# Designing a minibinder for a Ruminococcus phage tail protein

The binder covers a patch of strands and adjoining loops on a phage tail protein from Ruminococcus, a surface of aromatic and small nonpolar side chains mixed with polar and charged ones. All structures and binding outcomes here are computed, and none comes from a measurement.

Target sequence: MTIQGLSFISKILSENEIPYSFGEWSGEIGYPYFVGDYTETEPLYEYAETEDTFMLTGTSRVSDAVLDLEKYKAKIRQLFPPEGLTECFPDGCAIAVMYSDSSYIPTGTDDLRRIQINLKIKEWRVK

Starting binder, a helical design of 68 residues: NKLIDKILMILDMYEIFKLSPNYEKNFDWLYKYFVEEEEDEEIRKIYKKLVLKLYKKAKKVQLKKKNQ

Predicted structure:
């Protein structure tokens, strides 16, 4: 995944007031918060697009943590619908960001809830 | 073959761009990089025919979305 693609996703999340940082949480202590990471796949041929999975992991610790996380999930799905949010850049790069799926991750305690939201990322370089 | 690979890339982008609310800007960008900036006349003709055909198809897809 390119730096330009990471910056694009970060900008959209920030503009929509989603508490987010890449790699590890770096904001004020509190809940909820989202941490981004990605896995990438090598292109099949020279001009093939890259297909990455961008993982947004949300954590909350409140009596209504599931409701809290579900509100952010709905907002993230609205921003990055399954059909895709697309952008084309002046340098000859294009990106599509598509909602894929989500699942809750065990935390070992009742009051700490964690959701992983997966976004499918396609990037093309035409130049 | 570089021509075939680039045609496959255009087709892959079309499948996603046709659903985008920004589709007009996306296709203008395709036309710029594949048609306007292509120096080889024969390759440019191939890309131009393809991009304009796909843009027409995307317009039909978008019109159907508006009328639903």
């Amino acid at each position: 995944m390119t730096i330009q693609g990471l910056s694009f996703i970060s900008k959209i999340l920030s503009e929509n007031e989603i508490p987010y940082s890449f790699g590890e949480w770096s904001g004020e202590i509190g809940y909820p918060y989202f941490v981004g990471d990605y896995t990438e796949t090598e292109p099949l041929y020279e001009y093939a697009e890259t297909e990455d999975t961008f993982m947004l992991t949300g954590t909350s610790r409140v009596s209504d943590a599931v409701l809290d996380l579900e509100k952010y999930k709905a907002k993230i799905r609205q921003l990055f619908p399954p059909e895709g949010l697309t952008e084309c850049f002046p340098d000859g790069c294009a990106i599509a960001v598509m909602y894929s799926d989500s699942s809750y991750i065990p935390t070992g305690t009742d009051d700490l809830r964690r959701i992983q939201i997966n976004l499918k990322i396609k990037e093309w370089r035409v130049k | 073959n570089k021509l075939i690979d680039k045609i496959l890339m255009i087709l892959d982008m079309y499948e996603i761009f046709k659903l985008s609310p920004n589709y007009e800007k996306n296709f203008d960008w395709l036309y710029k990089y594949f048609v306007e900036e292509e120096e080889d006349e024969e390759i440019r003709k191939i890309y131009k025919k393809l991009v304009l055909k796909l843009y027409k198809k995307a317009k039909k897809v978008q019109l159907k979305k508006k009328n639903q």

1. What happens to binding in the D12Y+M13I+W29F+F34E variant? In the starting binder's first helix, D12 forms a salt bridge with target K122 and a hydrogen bond with W124, while M13 touches target W124 and V126. In its second helix, W29 lies across target C88, G92, C93, A94 and V126 and hydrogen-bonds to the F89 backbone, and F34 meets target V126. Result: Predicted binding falls sharply. No reliable bound arrangement emerges, so the cause cannot be traced, though losing the tryptophan's hydrogen bond or putting a charge beside nonpolar V126 could contribute.

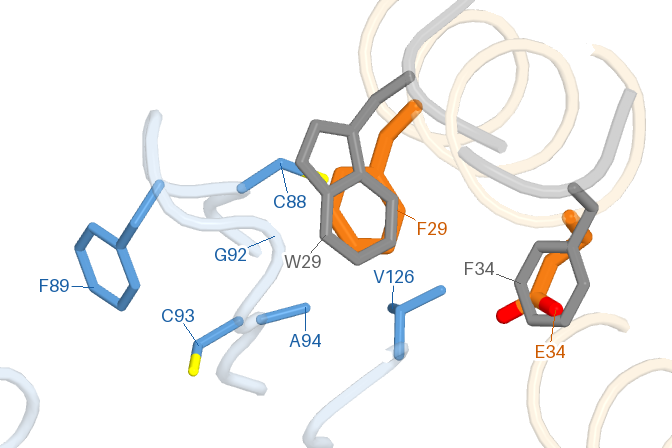
W29F and F34E near target C88, F89 and V126, with old side chains gray, new ones orange and target residues blue. Each close-up shows one of several predicted models, with close polar atoms joined by dashes; only those that persist from model to model count as bonds in the text.

2. Should I expect M9V+M13A+S20R+Y33M to leave binding intact, or change it? Binder M9 and M13 both touch target V126, loop residue S20 hydrogen-bonds to target T86, and Y33 bonds to the target's P90 backbone. Result: Expect a large change for the worse. V9 touches target Y47 instead, A13 reaches only W124, R20 bonds to the G84 backbone, and M33 lacks the bond to P90. Binder D12 also leaves target W124. Shortening both methionines may thin the nonpolar packing, but no replacement is isolated.

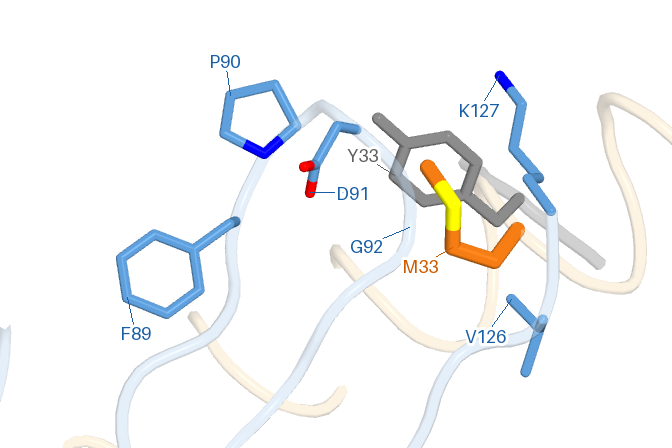
Y33M beside target P90, G92, V126 and K127.

3. What is the expected binding outcome of M9I alone, at the binder methionine resting against target V126? Result: Probably diminished binding. I9 contacts target Y47 instead, and binder D12, M13 and S20 lose packing on target W124, V126 and T86, respectively. Isoleucine is also nonpolar, so the likely problem is shape: it is shorter and branches near the backbone.

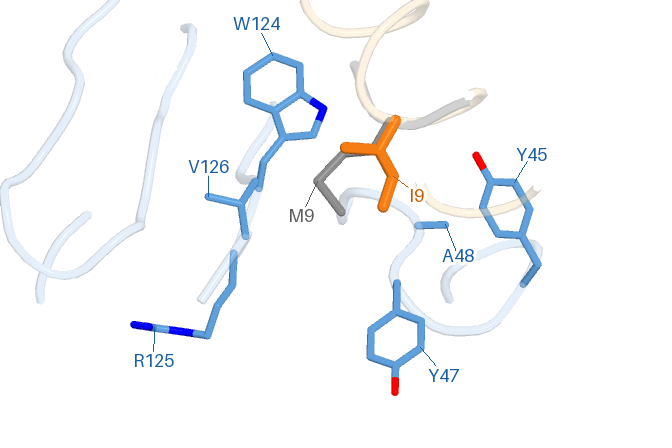
M9I among target Y47, W124 and V126.

4. What happens to binding with S20D+Y55K? Binder S20 touches and hydrogen-bonds to target T86, while Y55, in the third helix, has no lasting target contact. Result: It likely goes up, and both replacements are carried forward. D20 still bonds to T86, K55 stays clear of the target, and binder K25 gains a salt bridge with target E87. Aspartate may anchor the loop better, though this pair alone cannot assign credit.

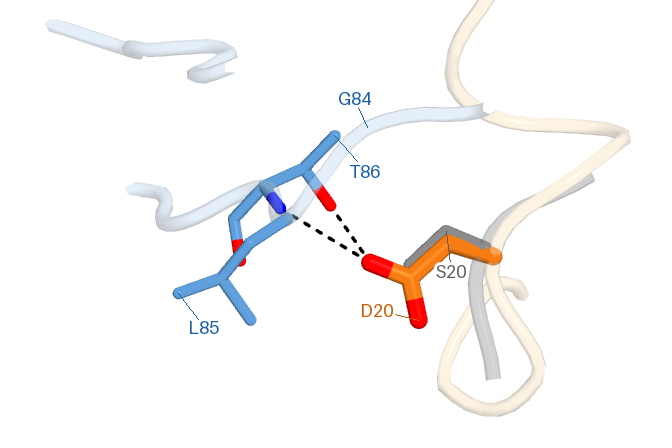
S20D beside target G84, L85 and T86.

5. Should I expect D20S to preserve binding, or change it? This restores serine at the binder's hydrogen bond to target T86 while retaining K55. Result: Expect a change for the worse. Serine still bonds to T86, but the bridge from binder K25 to target E87 disappears. Aspartate therefore matters in its own right, perhaps because its carboxylate is a stronger acceptor and holds the neighboring helix in position.

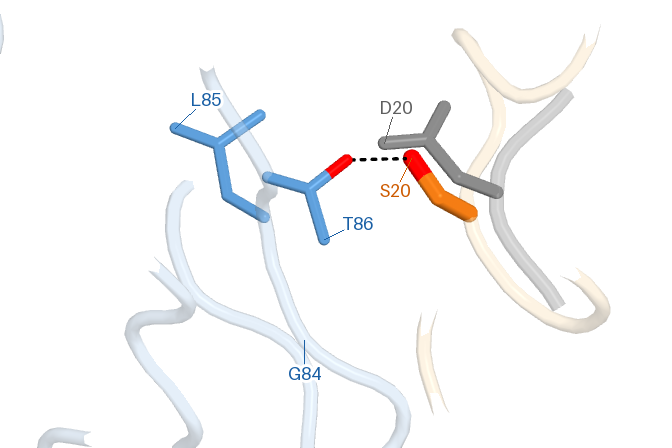
D20S beside target G84, L85 and T86.

6. What is the expected outcome of L19K, where the binder's first helix touches target E83? Result: Probably unchanged binding, so L19 stays. Lysine also touches E83 but forms no salt bridge. An exposed pair of opposite charges may gain little over their interactions with water.

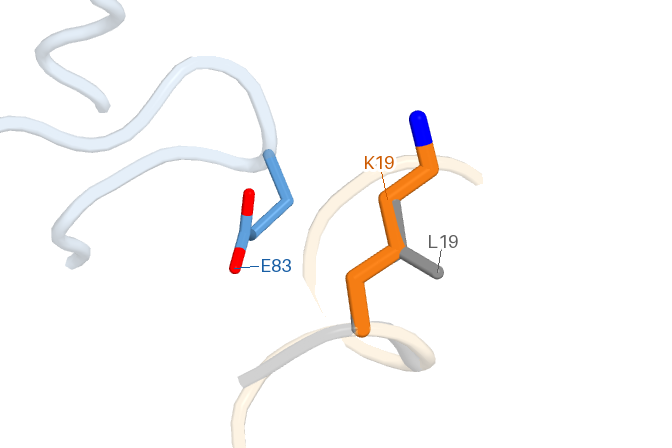
L19K next to target E83.

7. What happens to binding with L8K+N26F+Y33N+L52K? Binder L8 grazes target Y45, and N26 bonds to T86 and touches C88. Binder Y33 bonds to the target's P90 backbone and touches G92, V126 and K127, while L52 has no regular contact. Result: It likely goes up, and all four join the best design so far. K8 rests on target Y45, F26 on C88 and N33 on V126, with K52 off the interface. Binder K6 now meets target Y47 and F17 adds A94 and W124, while D12 loses its links to K122 and W124. Better nonpolar packing may outweigh the lost polar bonds, but the credit belongs to the group.

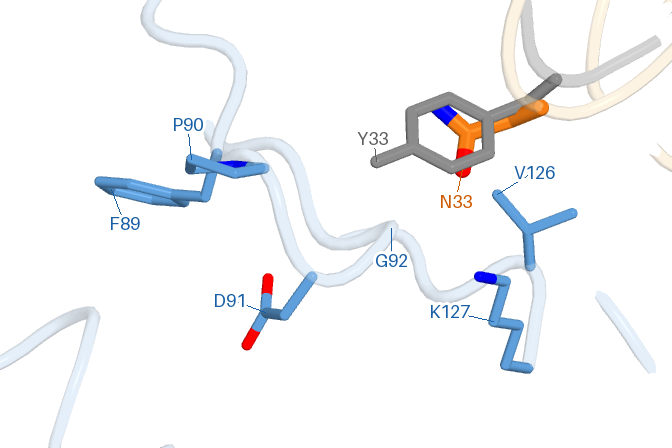
Y33N beside target P90, G92, V126 and K127.

8. Should I expect F17L to leave binding intact, or change it? Binder F17, in the first helix, spans target T86, C88, A94 and W124. Result: Expect a large change for the worse. Leucine retains only T86, and binder D20 loses a hydrogen bond to that residue's backbone. New contacts from binder K2 to target Y47 and from I16 to A96 do not compensate. The broad ring apparently fills a space that leucine cannot.

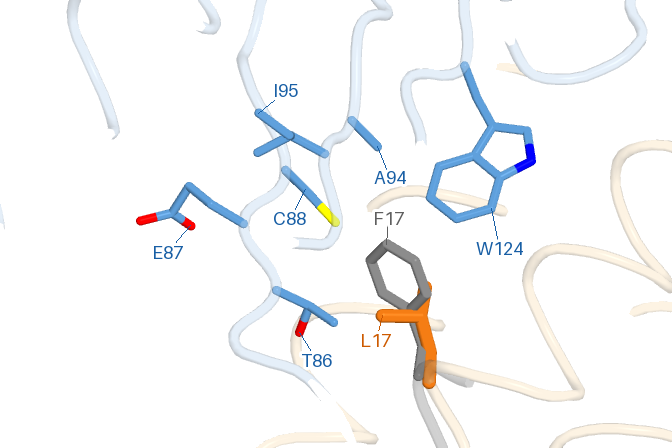
F17L among target T86, C88, A94 and W124.

9. What is the expected outcome of M9Y+W29F+N33H+Y47L? Binder M9 touches target Y47, W124, R125 and V126, W29 covers the C88 to A94 patch, and N33 meets V126. The binder's own Y47, in its third helix, makes no consistent contact. Result: Probably much diminished binding. Y9 bonds to the target's R125 backbone but leaves V126, F29 keeps its packing without the F89 hydrogen bond, H33 adds G92, and L47 stays away. Binder K8 loses target Y45, and D20 loses the T86 backbone. A bulky ring at position 9 may shift the helix, though any of the four could be responsible.

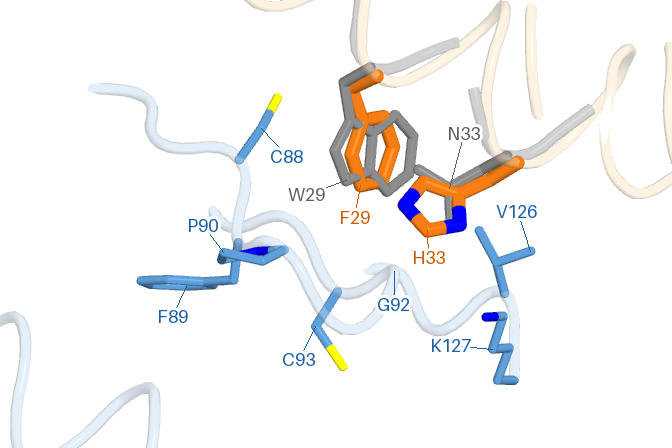
W29F and N33H near target C88, F89, G92 and V126.

10. What happens to binding with F17K+F34L? Binder F17 sits among target T86, C88, A94 and W124, and F34 leans on V126. Result: It likely drops steeply, with no dependable model of the complex. Burying a charge in the ring's place is a plausible cause, although F34L may share the blame.

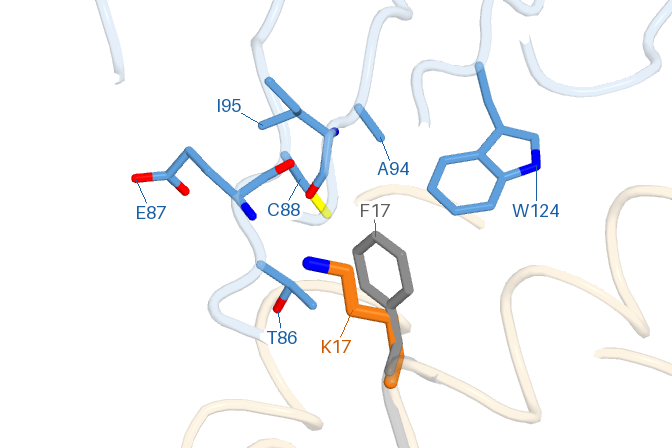
F17K, overlaid on the earlier design's pose, among target T86, C88, A94 and W124.

11. Should I expect D20H to maintain binding, or change it? Binder D20 now hydrogen-bonds to both the side chain and backbone of target T86. Result: Expect a change for the worse. Histidine only brushes target L85 and T86, and binder F17 loses target A94. The larger ring probably cannot reproduce the compact carboxylate's bonding geometry.

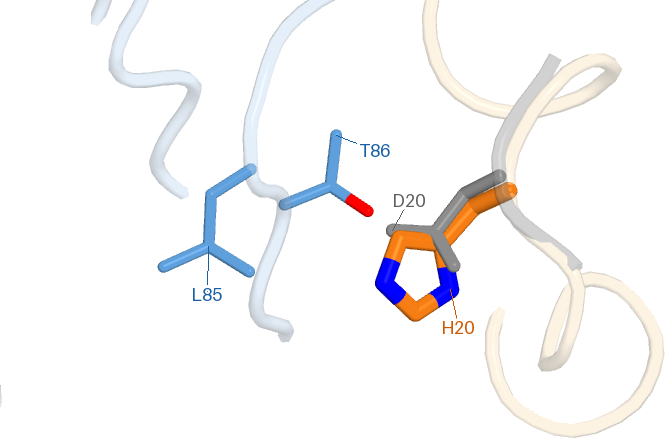
D20H beside target L85 and T86.

12. What is the expected outcome of I43E, at a third-helix binder position with no persistent target contact? Result: Probably improved binding, and this candidate becomes the best design so far. E43 also stays off the target, while binder K2 gains contact with target Y47. The contacts do not readily explain the gain, which may come indirectly through the binder's fold or charge.

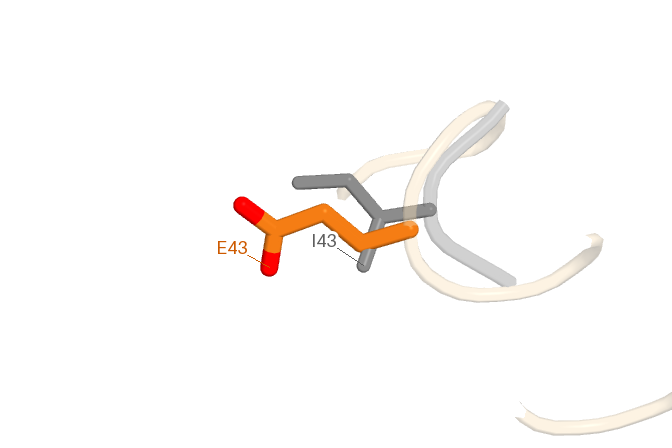
I43E, with no target residue close enough to be drawn.

13. What happens to binding with K6R+D12E+F17I+L19K? Along the binder's first helix, K6 touches target Y47, D12 lies near like-charged E49, F17 contacts T86, C88, A94 and W124, and L19 skims E83. Result: It likely goes down a long way. R6 bonds to the target's V126 backbone, E12 bonds to Y45, and K19 still skims E83, but I17 has no stable contact. Binder K2 and D5 leave target Y47, and D20 loses the T86 backbone. Given F17L, the missing ring is the leading suspect.

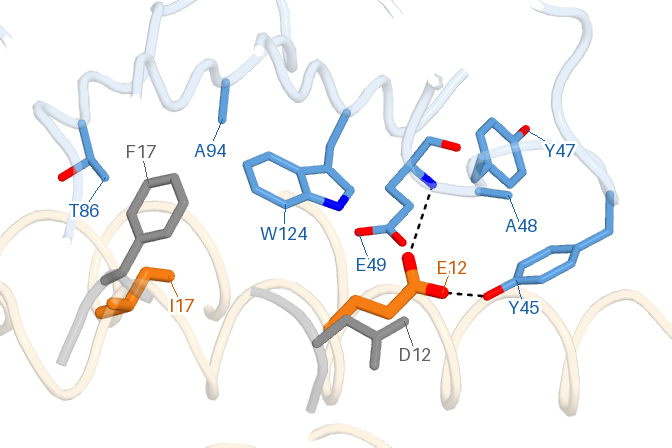
F17I and D12E near target Y45, E49, T86, A94 and W124.

14. Should I expect K6L to leave binding intact, or change it? Binder K6 lies against target Y47. Result: Expect a change for the worse. Leucine touches the same tyrosine, so the contacts do not explain the decline. Lysine's flexible chain and positive charge may simply suit this aromatic ring in an acidic loop.

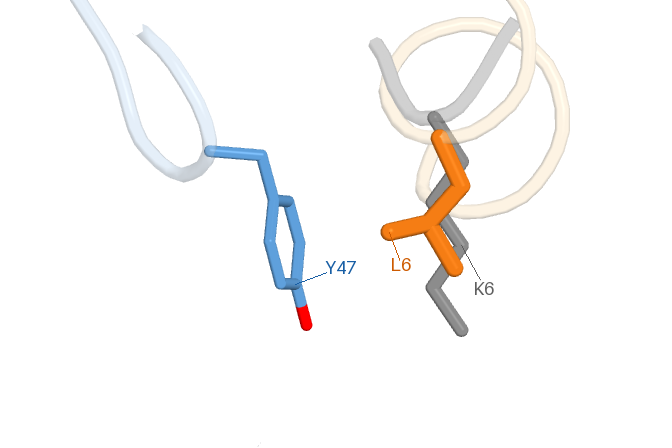
K6L against target Y47.

15. What is the expected outcome of K6Y+M9V? Binder K6 touches target Y47, and M9 reaches Y47, W124 and V126. Result: Probably diminished binding. Y6 keeps Y47 and adds a bond to the target's V126 backbone, but V9 retains only Y47. Binder K2 and D5 lose that tyrosine, and D20 loses the T86 backbone. Valine's short reach echoes M9I, though replacing K6 may also cost something.

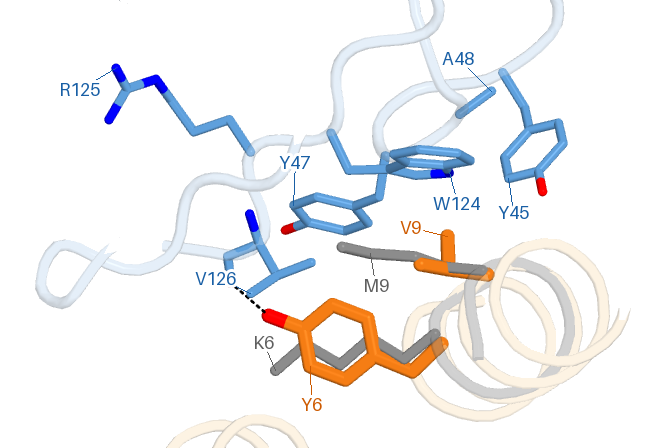
M9V and K6Y near target Y47, W124 and V126.

16. What happens to binding with I16L+L19K+D20A+W29F? Binder I16 touches target K122 and W124, L19 grazes E83, D20 bonds to T86, and W29 bonds to the F89 backbone. Result: It likely goes down. L16 keeps only W124, K19 leaves the target, A20 scarcely reaches T86, and F29 packs without a hydrogen bond. Binder M13 gains target V126 and F17 gains E87. The lost hydrogen bonds probably matter, but their separate costs are unknown.

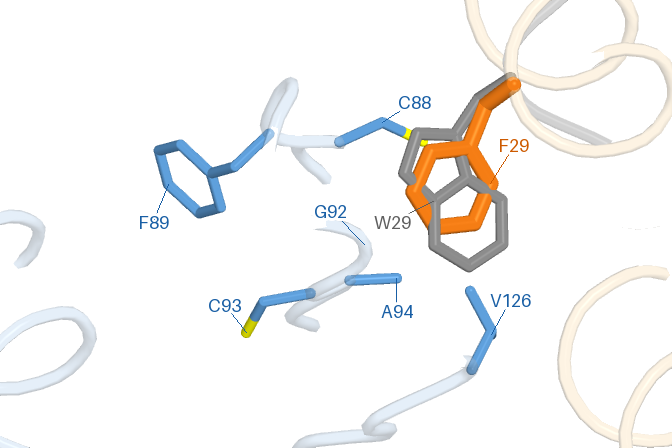
W29F over target C88, F89, G92, C93, A94 and V126.

17. Should I expect E37D to preserve binding, or change it? Binder E37, in the second helix, forms a salt bridge with target K127. Result: Expect it to stay about the same, so E37 remains. The shorter aspartate loses regular contact with the target, suggesting that this peripheral bridge contributes little.

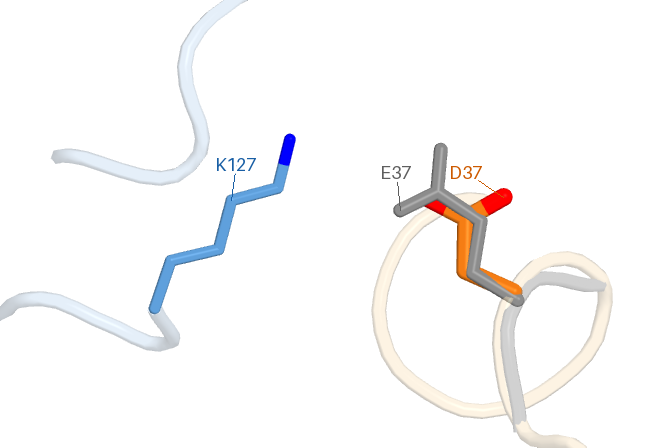
E37D near target K127.

The best design overall is candidate 12, which carries L8K+S20D+N26F+Y33N+I43E+L52K+Y55K. It is predicted to bind far better than the starting design, and its interface is modelled with confidence.

Final binder sequence: NKLIDKIKMILDMYEIFKLDPNYEKFFDWLYKNFVEEEEDEEERKIYKKLVKKLKKKAKKVQLKKKNQ

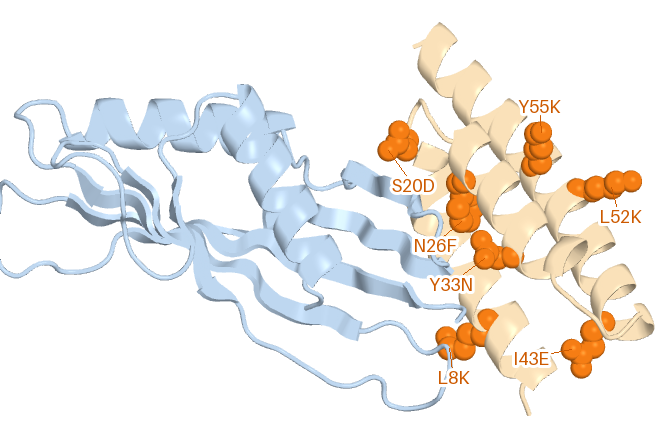
The whole final complex, with the target pale blue, the binder pale orange and side chains that differ from the start as orange spheres.

What does this target want from a binder? The predictions favor phenylalanine at binder position 17, spanning target T86, C88, A94 and W124, and a long, flexible methionine at 9, reaching Y47, W124 and V126. They favor aspartate at 20 to hydrogen-bond with target T86, accompanied by the bridge from binder K25 to target E87, and lysine at 6 against target Y47. Binder M13, I16, F26, W29 and F34 complete the nonpolar face, with W29 also bonding to the target's F89 backbone, though none was tested alone.

The predictions argue against aliphatic or charged residues at 17, short branched ones at 9, serine or histidine at 20, and leucine at 6. Binder positions 19 and 37 appear tolerant, and charged residues at 43, 52 and 55 sit acceptably away from the interface. In these models, an added hydrogen bond at the edge does not make up for lost packing at the center.